A nanobody against a BLUF domain-containing protein

The target is a BLUF domain-containing protein from Microbacteriaceae: MTRQDETVLVSILYMSRANVPFDDRDMQELLTAARLRNTALGVSGLLVAKGGRFMQLLEGPAWSVDDRFAAISRDARHGDVKSLVREDIDRRRFDGWAMAYRAL

The starting nanobody, numbered sequentially along its chain, is: QVQLVESGGGLVQAGGSLRLSCAVSGRISRPSLMGWFRQAPGKEREFVATINSSGTDSLYADSVKGRFTISRDTAKNMVFLQMNSLKIEDTALYYCAVNDESGIYGIRSSKAYDYWGQGTQVTVSS

Computed backbone of the complex, before any changes:
């Protein structure tokens, strides 16, 4: 218990491929769900979508980020999940954004 | 093993209020969304409200926004729906539901919720 009160912030960057087409409504529903879940866990991040591929950055307490990544990795709407970077951070890049979004 | 039991339904006149409760028993392994849905006779089940696992953020259907309030008491494993300014159109069977781990569907879809109660009837009369 005590060690978790001094939780290290981490950042994870990963890529994946959409298994199905996502129209704008599908994307908004995904973002709404992500934002509600991320807010509850103190996770912030960025989702970038281009040409059927996703790149995501998640930031937060290690426990929370690992839980969200595990859940996202099981999501059947994408596959070929590759973790690119996981690092300890001192400060968030997307603080205040439960999930920022950019379509390219 | 997870069980949800709704209570607090009944007959109420238009303009009145009711408070629905949902008691959750059993173990949910992940932080979960909890929500309320309703189904009127001859209609599809529709989303009413959902609340995140910390109770800090929620989402409402447009038809109930400003009149209904979802809340949760995580210590007691309970979820509530305060329904004010009730209309005849609010007459329905109200279901409590829990999303345990699904990220596959949107949170307004009944398919996004893993566990369901049996429902409690709300009837609004003129």
């Amino acid at each position: 218990m005590t060690r978790q009160d001094e939780t290290v912030l981490v950042s994870i960057l990963y890529m994946s491929r959409a298994n199905v087409p996502f129209d704008d409504r599908d994307m908004q529903e995904l973002l709404t769900a992500a934002r509600l879940r991320n807010t509850a866990l103190g996770v912030s991040g960025l989702l970038v979508a281009k040409g059927g591929r996703f790149m995501q950055l998640l930031e937060g307490p290690a426990w929370s980020v690992d839980d969200r990544f595990a859940a996202i990795s099981r999501d059947a709407r994408h596959g070929d999940v590759k973790s690119l970077v996981r690092e300890d951070i001192d400060r968030r890049r997307f603080d205040g954004w439960a999930m920022a979004y950019r379509a390219l | 093993q997870v069980q949800l039991v709704e209570s607090g339904g009944g007959l109420v006149q238009a303009g009145g209020s009711l408070r629905l409760s949902c008691a959750v028993s059993g173990r949910i392994s992940r932080p979960s969304l909890m929500g309320w849905f309703r189904q009127a006779p001859g209609k599809e089940r529709e989303f009413v409200a959902t609340i995140n696992s910390s109770g800090t953020d929620s989402l409402y259907a447009d038809s109930v926004k400003g009149r209904f309030t979802i809340s949760r008491d995580t210590a007691k494993n309970m979820v509530f729906l305060q329904m004010n300014s009730l209309k005849i159109e609010d007459t329905a069977l109200y279901y409590c539901a829990v999303n345990d781990e699904s990220g596959i569907y949107g949170i307004r879809s009944s398919k996004a919720y893993d566990y369901w109660g049996q429902g409690t009837q709300v009837t609004v009369s003129s």

All structures and binding effects here are computed rather than measured, and they may be mistaken.

1. Arg30Ile/Asn52Ile/Arg108Gly is predicted to weaken binding greatly. In the starting nanobody, Arg30 in CDR1 forms a salt bridge with target Asp67, and Arg108 in CDR3 forms another with target Glu29. Asn52 in CDR2 hydrogen-bonds to the backbone of target Leu36. None of the replacement side chains can make these bonds, and the variant cannot be placed reliably on the target. The blame cannot be divided among the three mutations. The starting design remains the current lead.

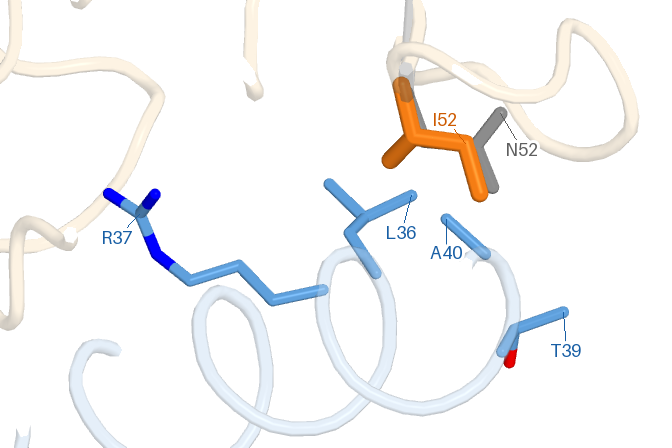
Asn52Ile on the earlier design's pose, with the old side chain gray, the new one orange, and target Leu36, Arg37, Thr39 and Ala40 blue. These views use one predicted model apiece and draw its polar contacts as dashes; some don't hold up in repeat predictions, and the text doesn't count them.

2. The complex with the nanobody bearing Glu101Ile/Gly103Val/Ile107Val is likely far looser than with the current lead. All three mutations lie in CDR3. They remove the charge that pairs with target Arg74, put a branched residue in place of a flexible glycine near target Asp75 and Arg77, and shorten a side chain resting on target Ala33 and Leu36. Any of these could matter, and no dependable structure emerges to distinguish them.

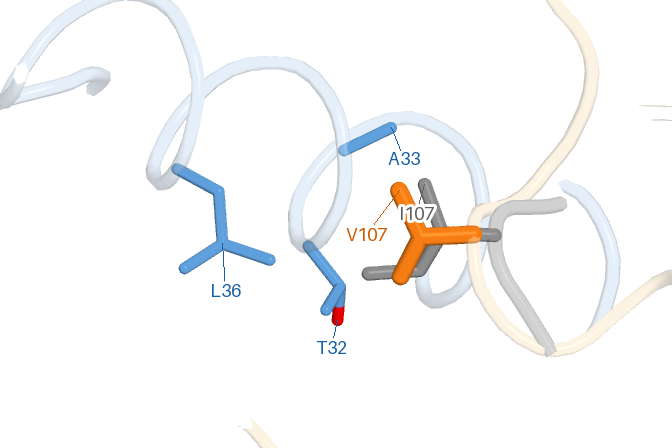
Ile107Val on the earlier design's pose, beside target Thr32, Ala33 and Leu36.

3. Taken on its own, Asn52Ala appears to disfavor predicted binding strongly. Besides bonding to the backbone of target Leu36, the asparagine lies against that residue and target Ala40. Alanine lacks the amide and fills less space, and the variant finds no convincing placement. Since isoleucine here was also part of a poor variant, the hydrogen bond is probably what matters.

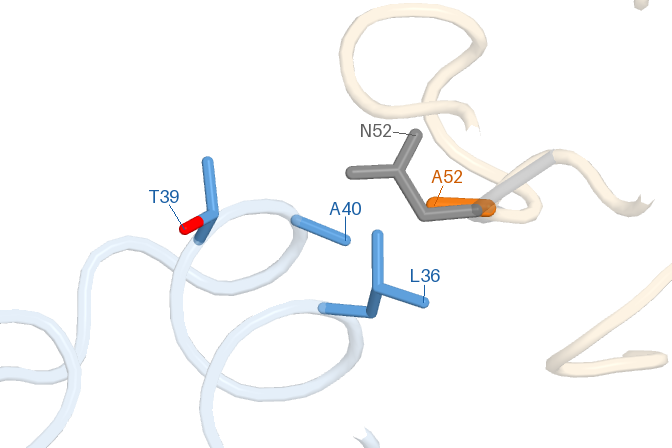
Asn52Ala on the earlier design's pose, beside target Leu36, Thr39 and Ala40.

4. With Arg108Tyr, predicted binding goes down. A neutral ring cannot reproduce the arginine's salt bridge with target Glu29, which is a plausible cause, although the modelled complex is too uncertain to show what the tyrosine does instead. The starting design is still the current lead.

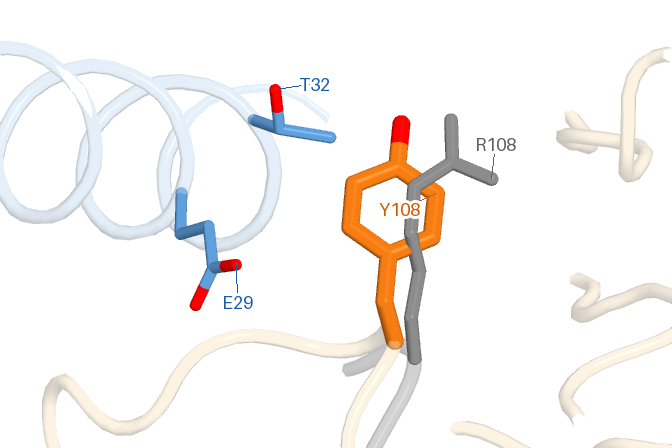
Arg108Tyr with target Glu29 and Thr32.

5. Judged against the current lead, the Tyr105Trp/Arg108Tyr variant's predicted hold on the target is much firmer. In CDR3, Tyr105 had no consistent partner, whereas Trp105 lies against target Arg77. Binder Tyr108 trades the salt bridge for packing and a backbone hydrogen bond with target Glu29. Binder Pro31 and Leu33 gain contacts with target Arg37 and Leu36 respectively, while binder Asp57 leaves that leucine. Because Arg108Tyr alone is unfavorable, the gain probably comes from the broad tryptophan ring, by itself or in cooperation with the tyrosine. This variant becomes the current lead.

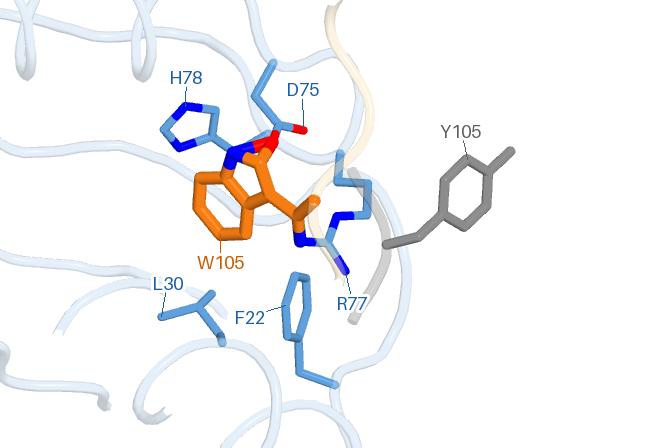
Tyr105Trp among target Phe22, Leu30, Asp75, Arg77 and His78.

6. The modelled interface after Ser32Lys is plausibly much less stable. This CDR1 serine only grazes target Arg37, and the variant has no trustworthy bound structure. A long, positive lysine may crowd or repel that arginine. A residue that makes little contact is therefore not necessarily free to change.

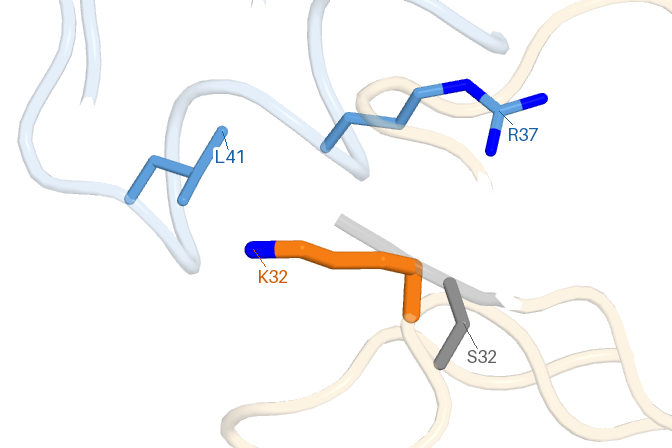
Ser32Lys on the earlier design's pose, beside target Arg37 and Leu41.

7. Arg30Tyr is predicted to weaken binding sharply. In the current lead, binder Arg30 rests against target Leu41 instead of forming its original salt bridge. A rigid ring may fit this surface less well than a flexible chain, but the variant cannot be positioned well enough to confirm this. The arginine stays.

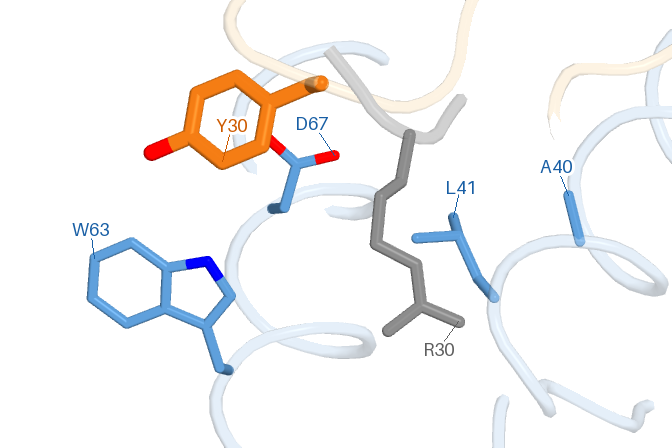
Arg30Tyr on the earlier design's pose, beside target Ala40, Leu41, Trp63 and Asp67.

8. With Glu101Arg/Gly103Asp, the modelled complex is likely far looser than with the current lead. Binder Glu101 now forms salt bridges with target Arg37 and Arg68, and an arginine in its place offers only a backbone hydrogen bond to the former. Binder Asp103, replacing a glycine with no steady partner, sits near target Asp75. Both mutations thus bring like charges together, which probably outweighs a new contact between binder Ser102 and target Ala71. Neither is kept.

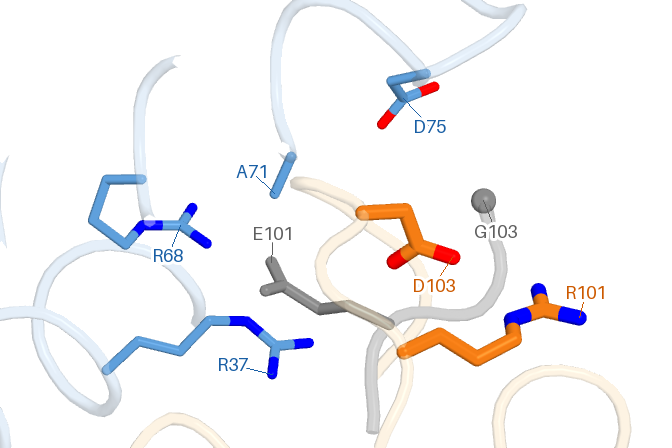
Glu101Arg/Gly103Asp with target Arg37, Arg68, Ala71 and Asp75.

9. Taken as a pair, Ser58Ile/Ile107Leu appears to disfavor predicted binding strongly. Binder Ser58 merely brushes target Leu36, but binder Ile107 nestles against target Glu29, Thr32 and Ala33, with a backbone hydrogen bond to the glutamate. Leucine branches differently and may fit this helix poorly, or the added bulk at position 58 may interfere. With no reliable structure for the variant, both explanations remain open.

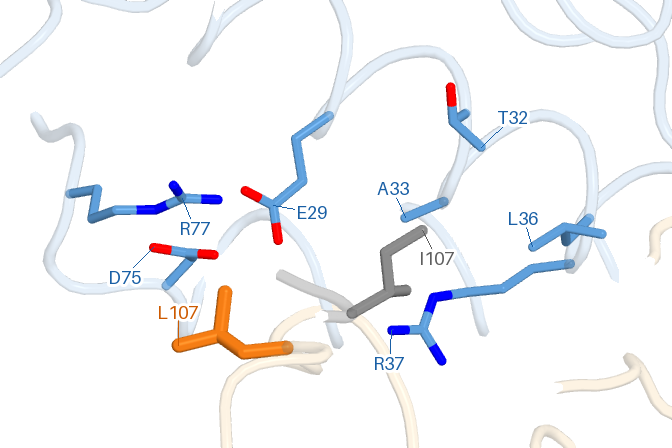
Ile107Leu on the earlier design's pose, with target residues including Glu29, Thr32, Ala33 and Leu36.

10. With Gly106Arg, predicted binding goes up. The CDR3 glycine hardly reaches target Glu29, whereas arginine forms salt bridges with both target Asp26 and Glu29. It also lies against target Arg77, a meeting of like charges that the two acids may offset. Nearby, binder Ile104 gains a backbone hydrogen bond to target Arg37 and contacts with target Ala71 and Ile72, so part of the benefit may come from a better-seated loop. This variant becomes the current lead.

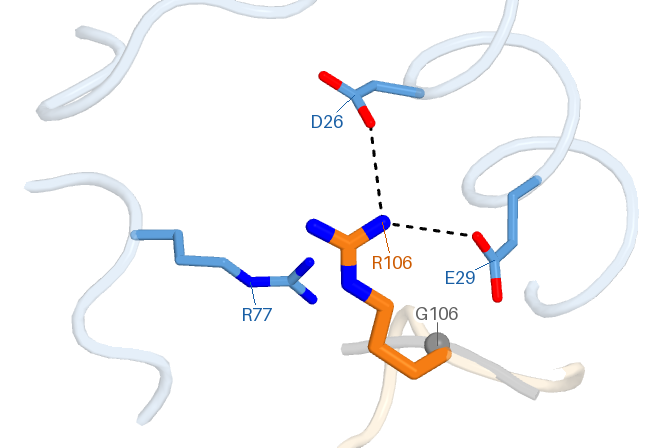
Gly106Arg with target Asp26, Glu29 and Arg77.

11. Compared with the current lead, the Pro31Tyr variant is expected to hold the target more loosely. Tyrosine keeps the proline's contacts with target Arg37, Leu41 and Arg68 and adds target Asp67 and Ala71. However, binder Glu101 loses its salt bridge with target Arg68, and binder Ile104 comes away from target Ala71. The large CDR1 ring seems to win its contacts at the expense of CDR3, and it is not kept.

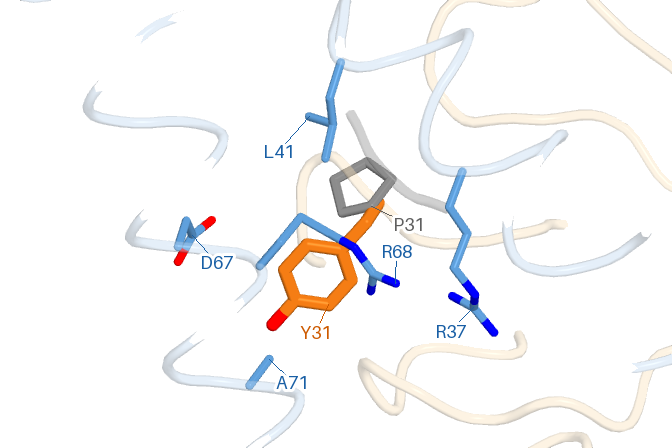
Pro31Tyr with target Arg37, Leu41, Asp67, Arg68 and Ala71.

12. After Asn52Glu/Ser53Thr/Ile104Ser, the computed interface is plausibly far less stable. Glutamate cannot donate the asparagine's hydrogen bond to the backbone of target Leu36, and serine lacks the bulk that binder Ile104 sets against target Ala71, Ile72 and Asp75. Binder Ser53 has only a glancing contact with target Ala40. The loss fits the earlier results at position 52, but the variant yields no clear complex and no single mutation can be blamed.

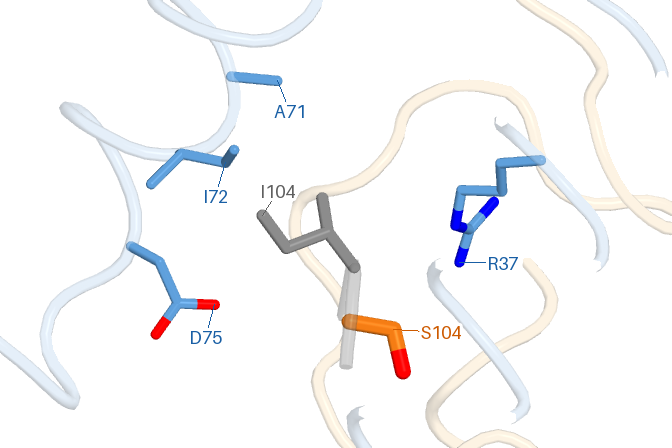
Ile104Ser on the earlier design's pose, beside target Arg37, Ala71, Ile72 and Asp75.

13. Pro31Ala/Thr50Leu/Ser54Ile is predicted to improve binding. Binder Ala31 gives up the proline's packing but retains the backbone hydrogen bond to target Arg37. In CDR2, Leu50 settles against target Leu36, which threonine scarcely reached, and Ile54 takes over the serine's contact with target Ala40. Binder Leu59 loses its packing against target Thr32. Better nonpolar coverage of the helix is a reasonable explanation, though the credit belongs to the set. All three mutations pass into the current lead.

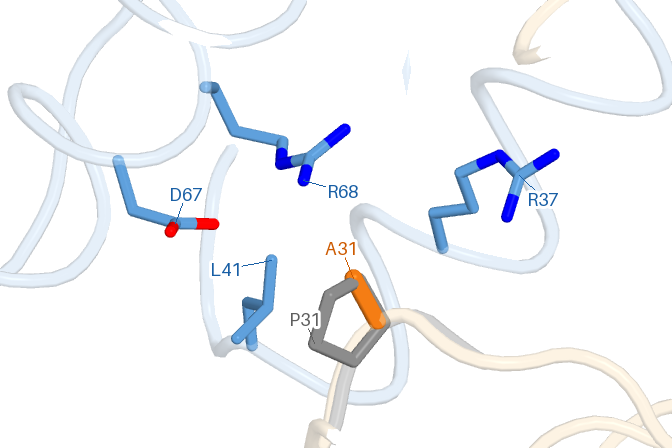
Pro31Ala with target Arg37, Leu41, Asp67 and Arg68.

14. The complex bearing Ala31Ile is predicted to be looser than that of the current lead. Isoleucine keeps the backbone bond to target Arg37 and adds contact with target Leu41, and binder Leu59 and Trp105 also gain contacts. Yet, just as with tyrosine here, binder Glu101 parts from target Arg68 and binder Ile104 from target Ala71. The repetition suggests that bulk at position 31 disturbs CDR3. Alanine stays.

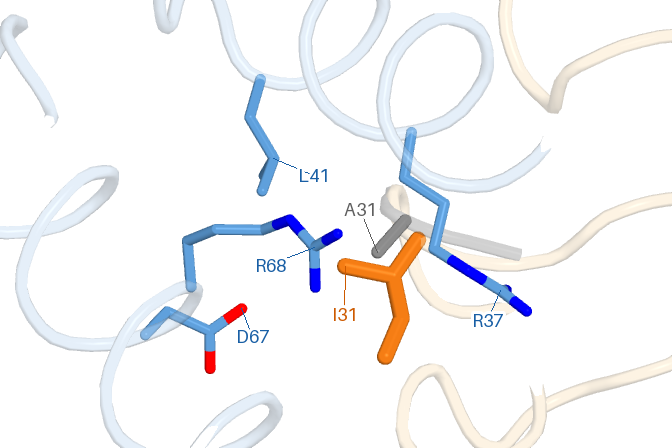
Ala31Ile with target Arg37, Leu41, Asp67 and Arg68.

15. On its own, Ile54Val appears neutral for predicted binding. Both branched, nonpolar side chains rest on target Ala40, so isoleucine's extra carbon seems dispensable. Binder Leu59 picks up a contact with target Leu36 without evident benefit, and the current lead keeps Ile54.

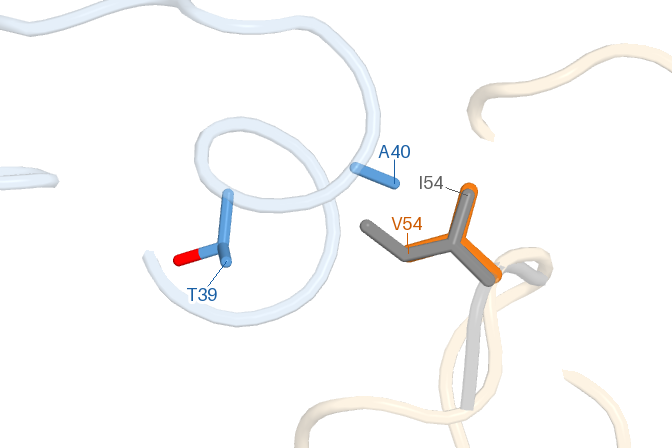
Ile54Val with target Thr39 and Ala40.

16. With Leu33Phe/Gly103Glu/Ile104Glu, predicted binding goes down. Binder Phe33 adds target Ala33 to the leucine's contacts. Binder Glu103 forms a salt bridge with target Arg77, and binder Glu104 forms them with target Arg37 and Arg68. However, both new acids lie near target Asp75, and the isoleucine's packing against target Ala71 and Ile72 disappears, as does the hydrogen bond between binder Asp57 and target Thr39. These costs probably exceed what the salt bridges return, and the variant is dropped.

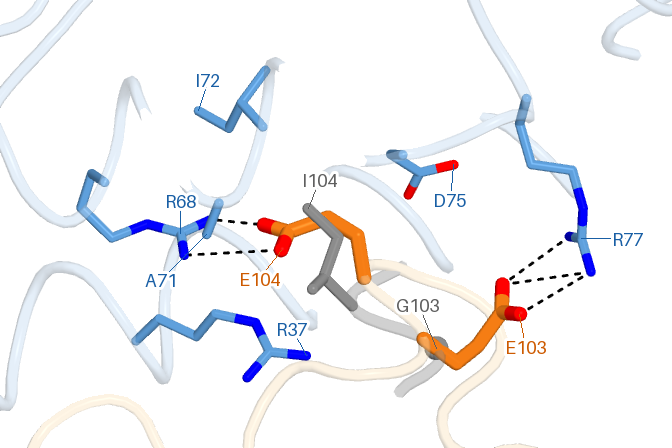
Gly103Glu/Ile104Glu with target Arg37, Arg68, Ala71, Ile72, Asp75 and Arg77.

17. Judged against the current lead, the Thr56Ala variant's predicted hold is neither noticeably firmer nor looser. Both residues only skim target Thr39 from CDR2, so the threonine's hydroxyl apparently contributes little. The current lead keeps Thr56.

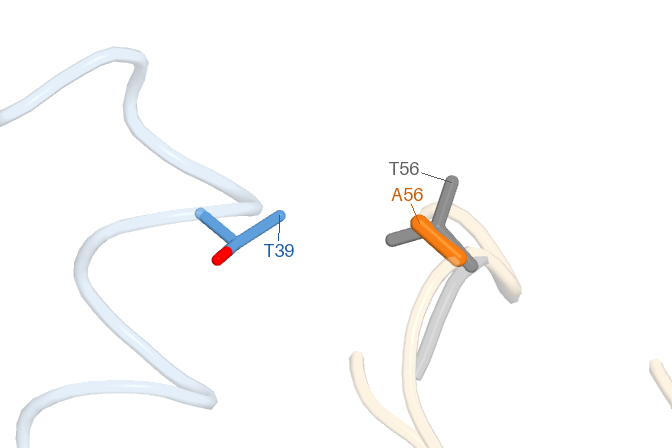
Thr56Ala with target Thr39.

18. The modelled interface after Thr56Ser/Leu59Met/Arg106Tyr is plausibly about as stable as before. Binder Ser56 remains peripheral, while binder Met59 closes on target Thr32. In the current lead, Arg106 no longer shows its salt bridges but is still near target Arg77. Tyrosine removes that like-charge pairing and lies against target Asp26, Glu29 and Arg77. Other contacts come and go, with the bond between binder Asp57 and target Thr39 among the losses. The effects may simply cancel, and the current lead is unchanged.

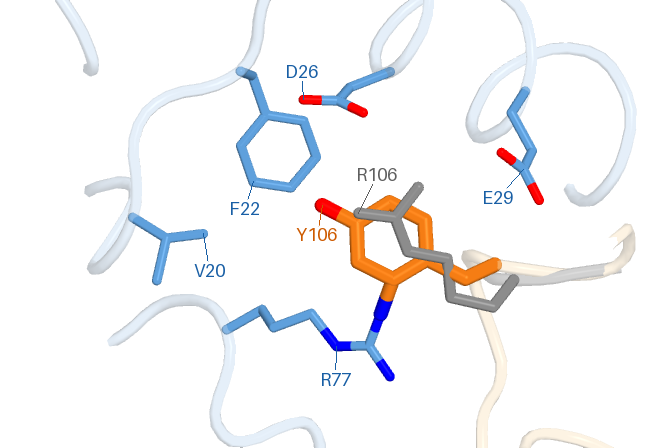
Arg106Tyr with target Val20, Phe22, Asp26, Glu29 and Arg77.

The best design overall is variant 13, which carries Pro31Ala/Thr50Leu/Ser54Ile/Tyr105Trp/Gly106Arg/Arg108Tyr. Its interface is modelled with confidence, and it is predicted to bind far better than the starting nanobody.

Its sequence is: QVQLVESGGGLVQAGGSLRLSCAVSGRISRASLMGWFRQAPGKEREFVALINSIGTDSLYADSVKGRFTISRDTAKNMVFLQMNSLKIEDTALYYCAVNDESGIWRIYSSKAYDYWGQGTQVTVSS

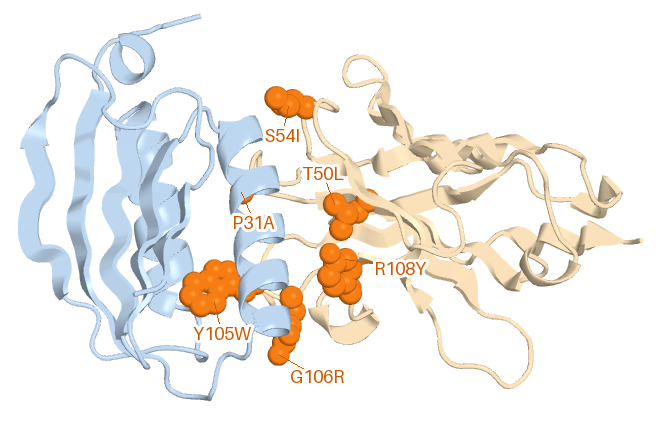
The whole final complex, with the target pale blue, the binder pale orange and the side chains that differ from the start as orange spheres.

The predictions favor a binder that covers the target's helical surface from Glu29 to Leu41 with nonpolar side chains and a few well-placed polar bonds. Binder Leu33 and Leu50 cover target Leu36, isoleucine or valine at binder position 54 meets target Ala40, and binder Arg30 lies across target Ala40, Leu41 and Trp63. Binder Asn52 supplies an amide for the helix backbone, while binder Ile107 and Tyr108 engage target Glu29. Target Arg37 is the hub, hydrogen-bonded to binder Ala31, Asn99 and Ile104, and an acid at binder position 101 bridges it and target Arg68.

Beside that helix, the predictions favor a nonpolar residue at binder position 104, against target Ala71 and Ile72, and tryptophan at 105, which ends up against target Phe22, Leu30 and His78. At binder position 106, arginine is preferred to glycine, and tyrosine is tolerated in the one combination tried. Position 56 accepts several small residues.

On the binder, the predictions argue against replacing Asn52, placing a bulky residue at 31, or introducing tyrosine at 30 or lysine at 32. With less certainty, since these mutations came in groups, they also argue against removing the acid at 101 or adding acids at 103 and 104, close to target Asp75.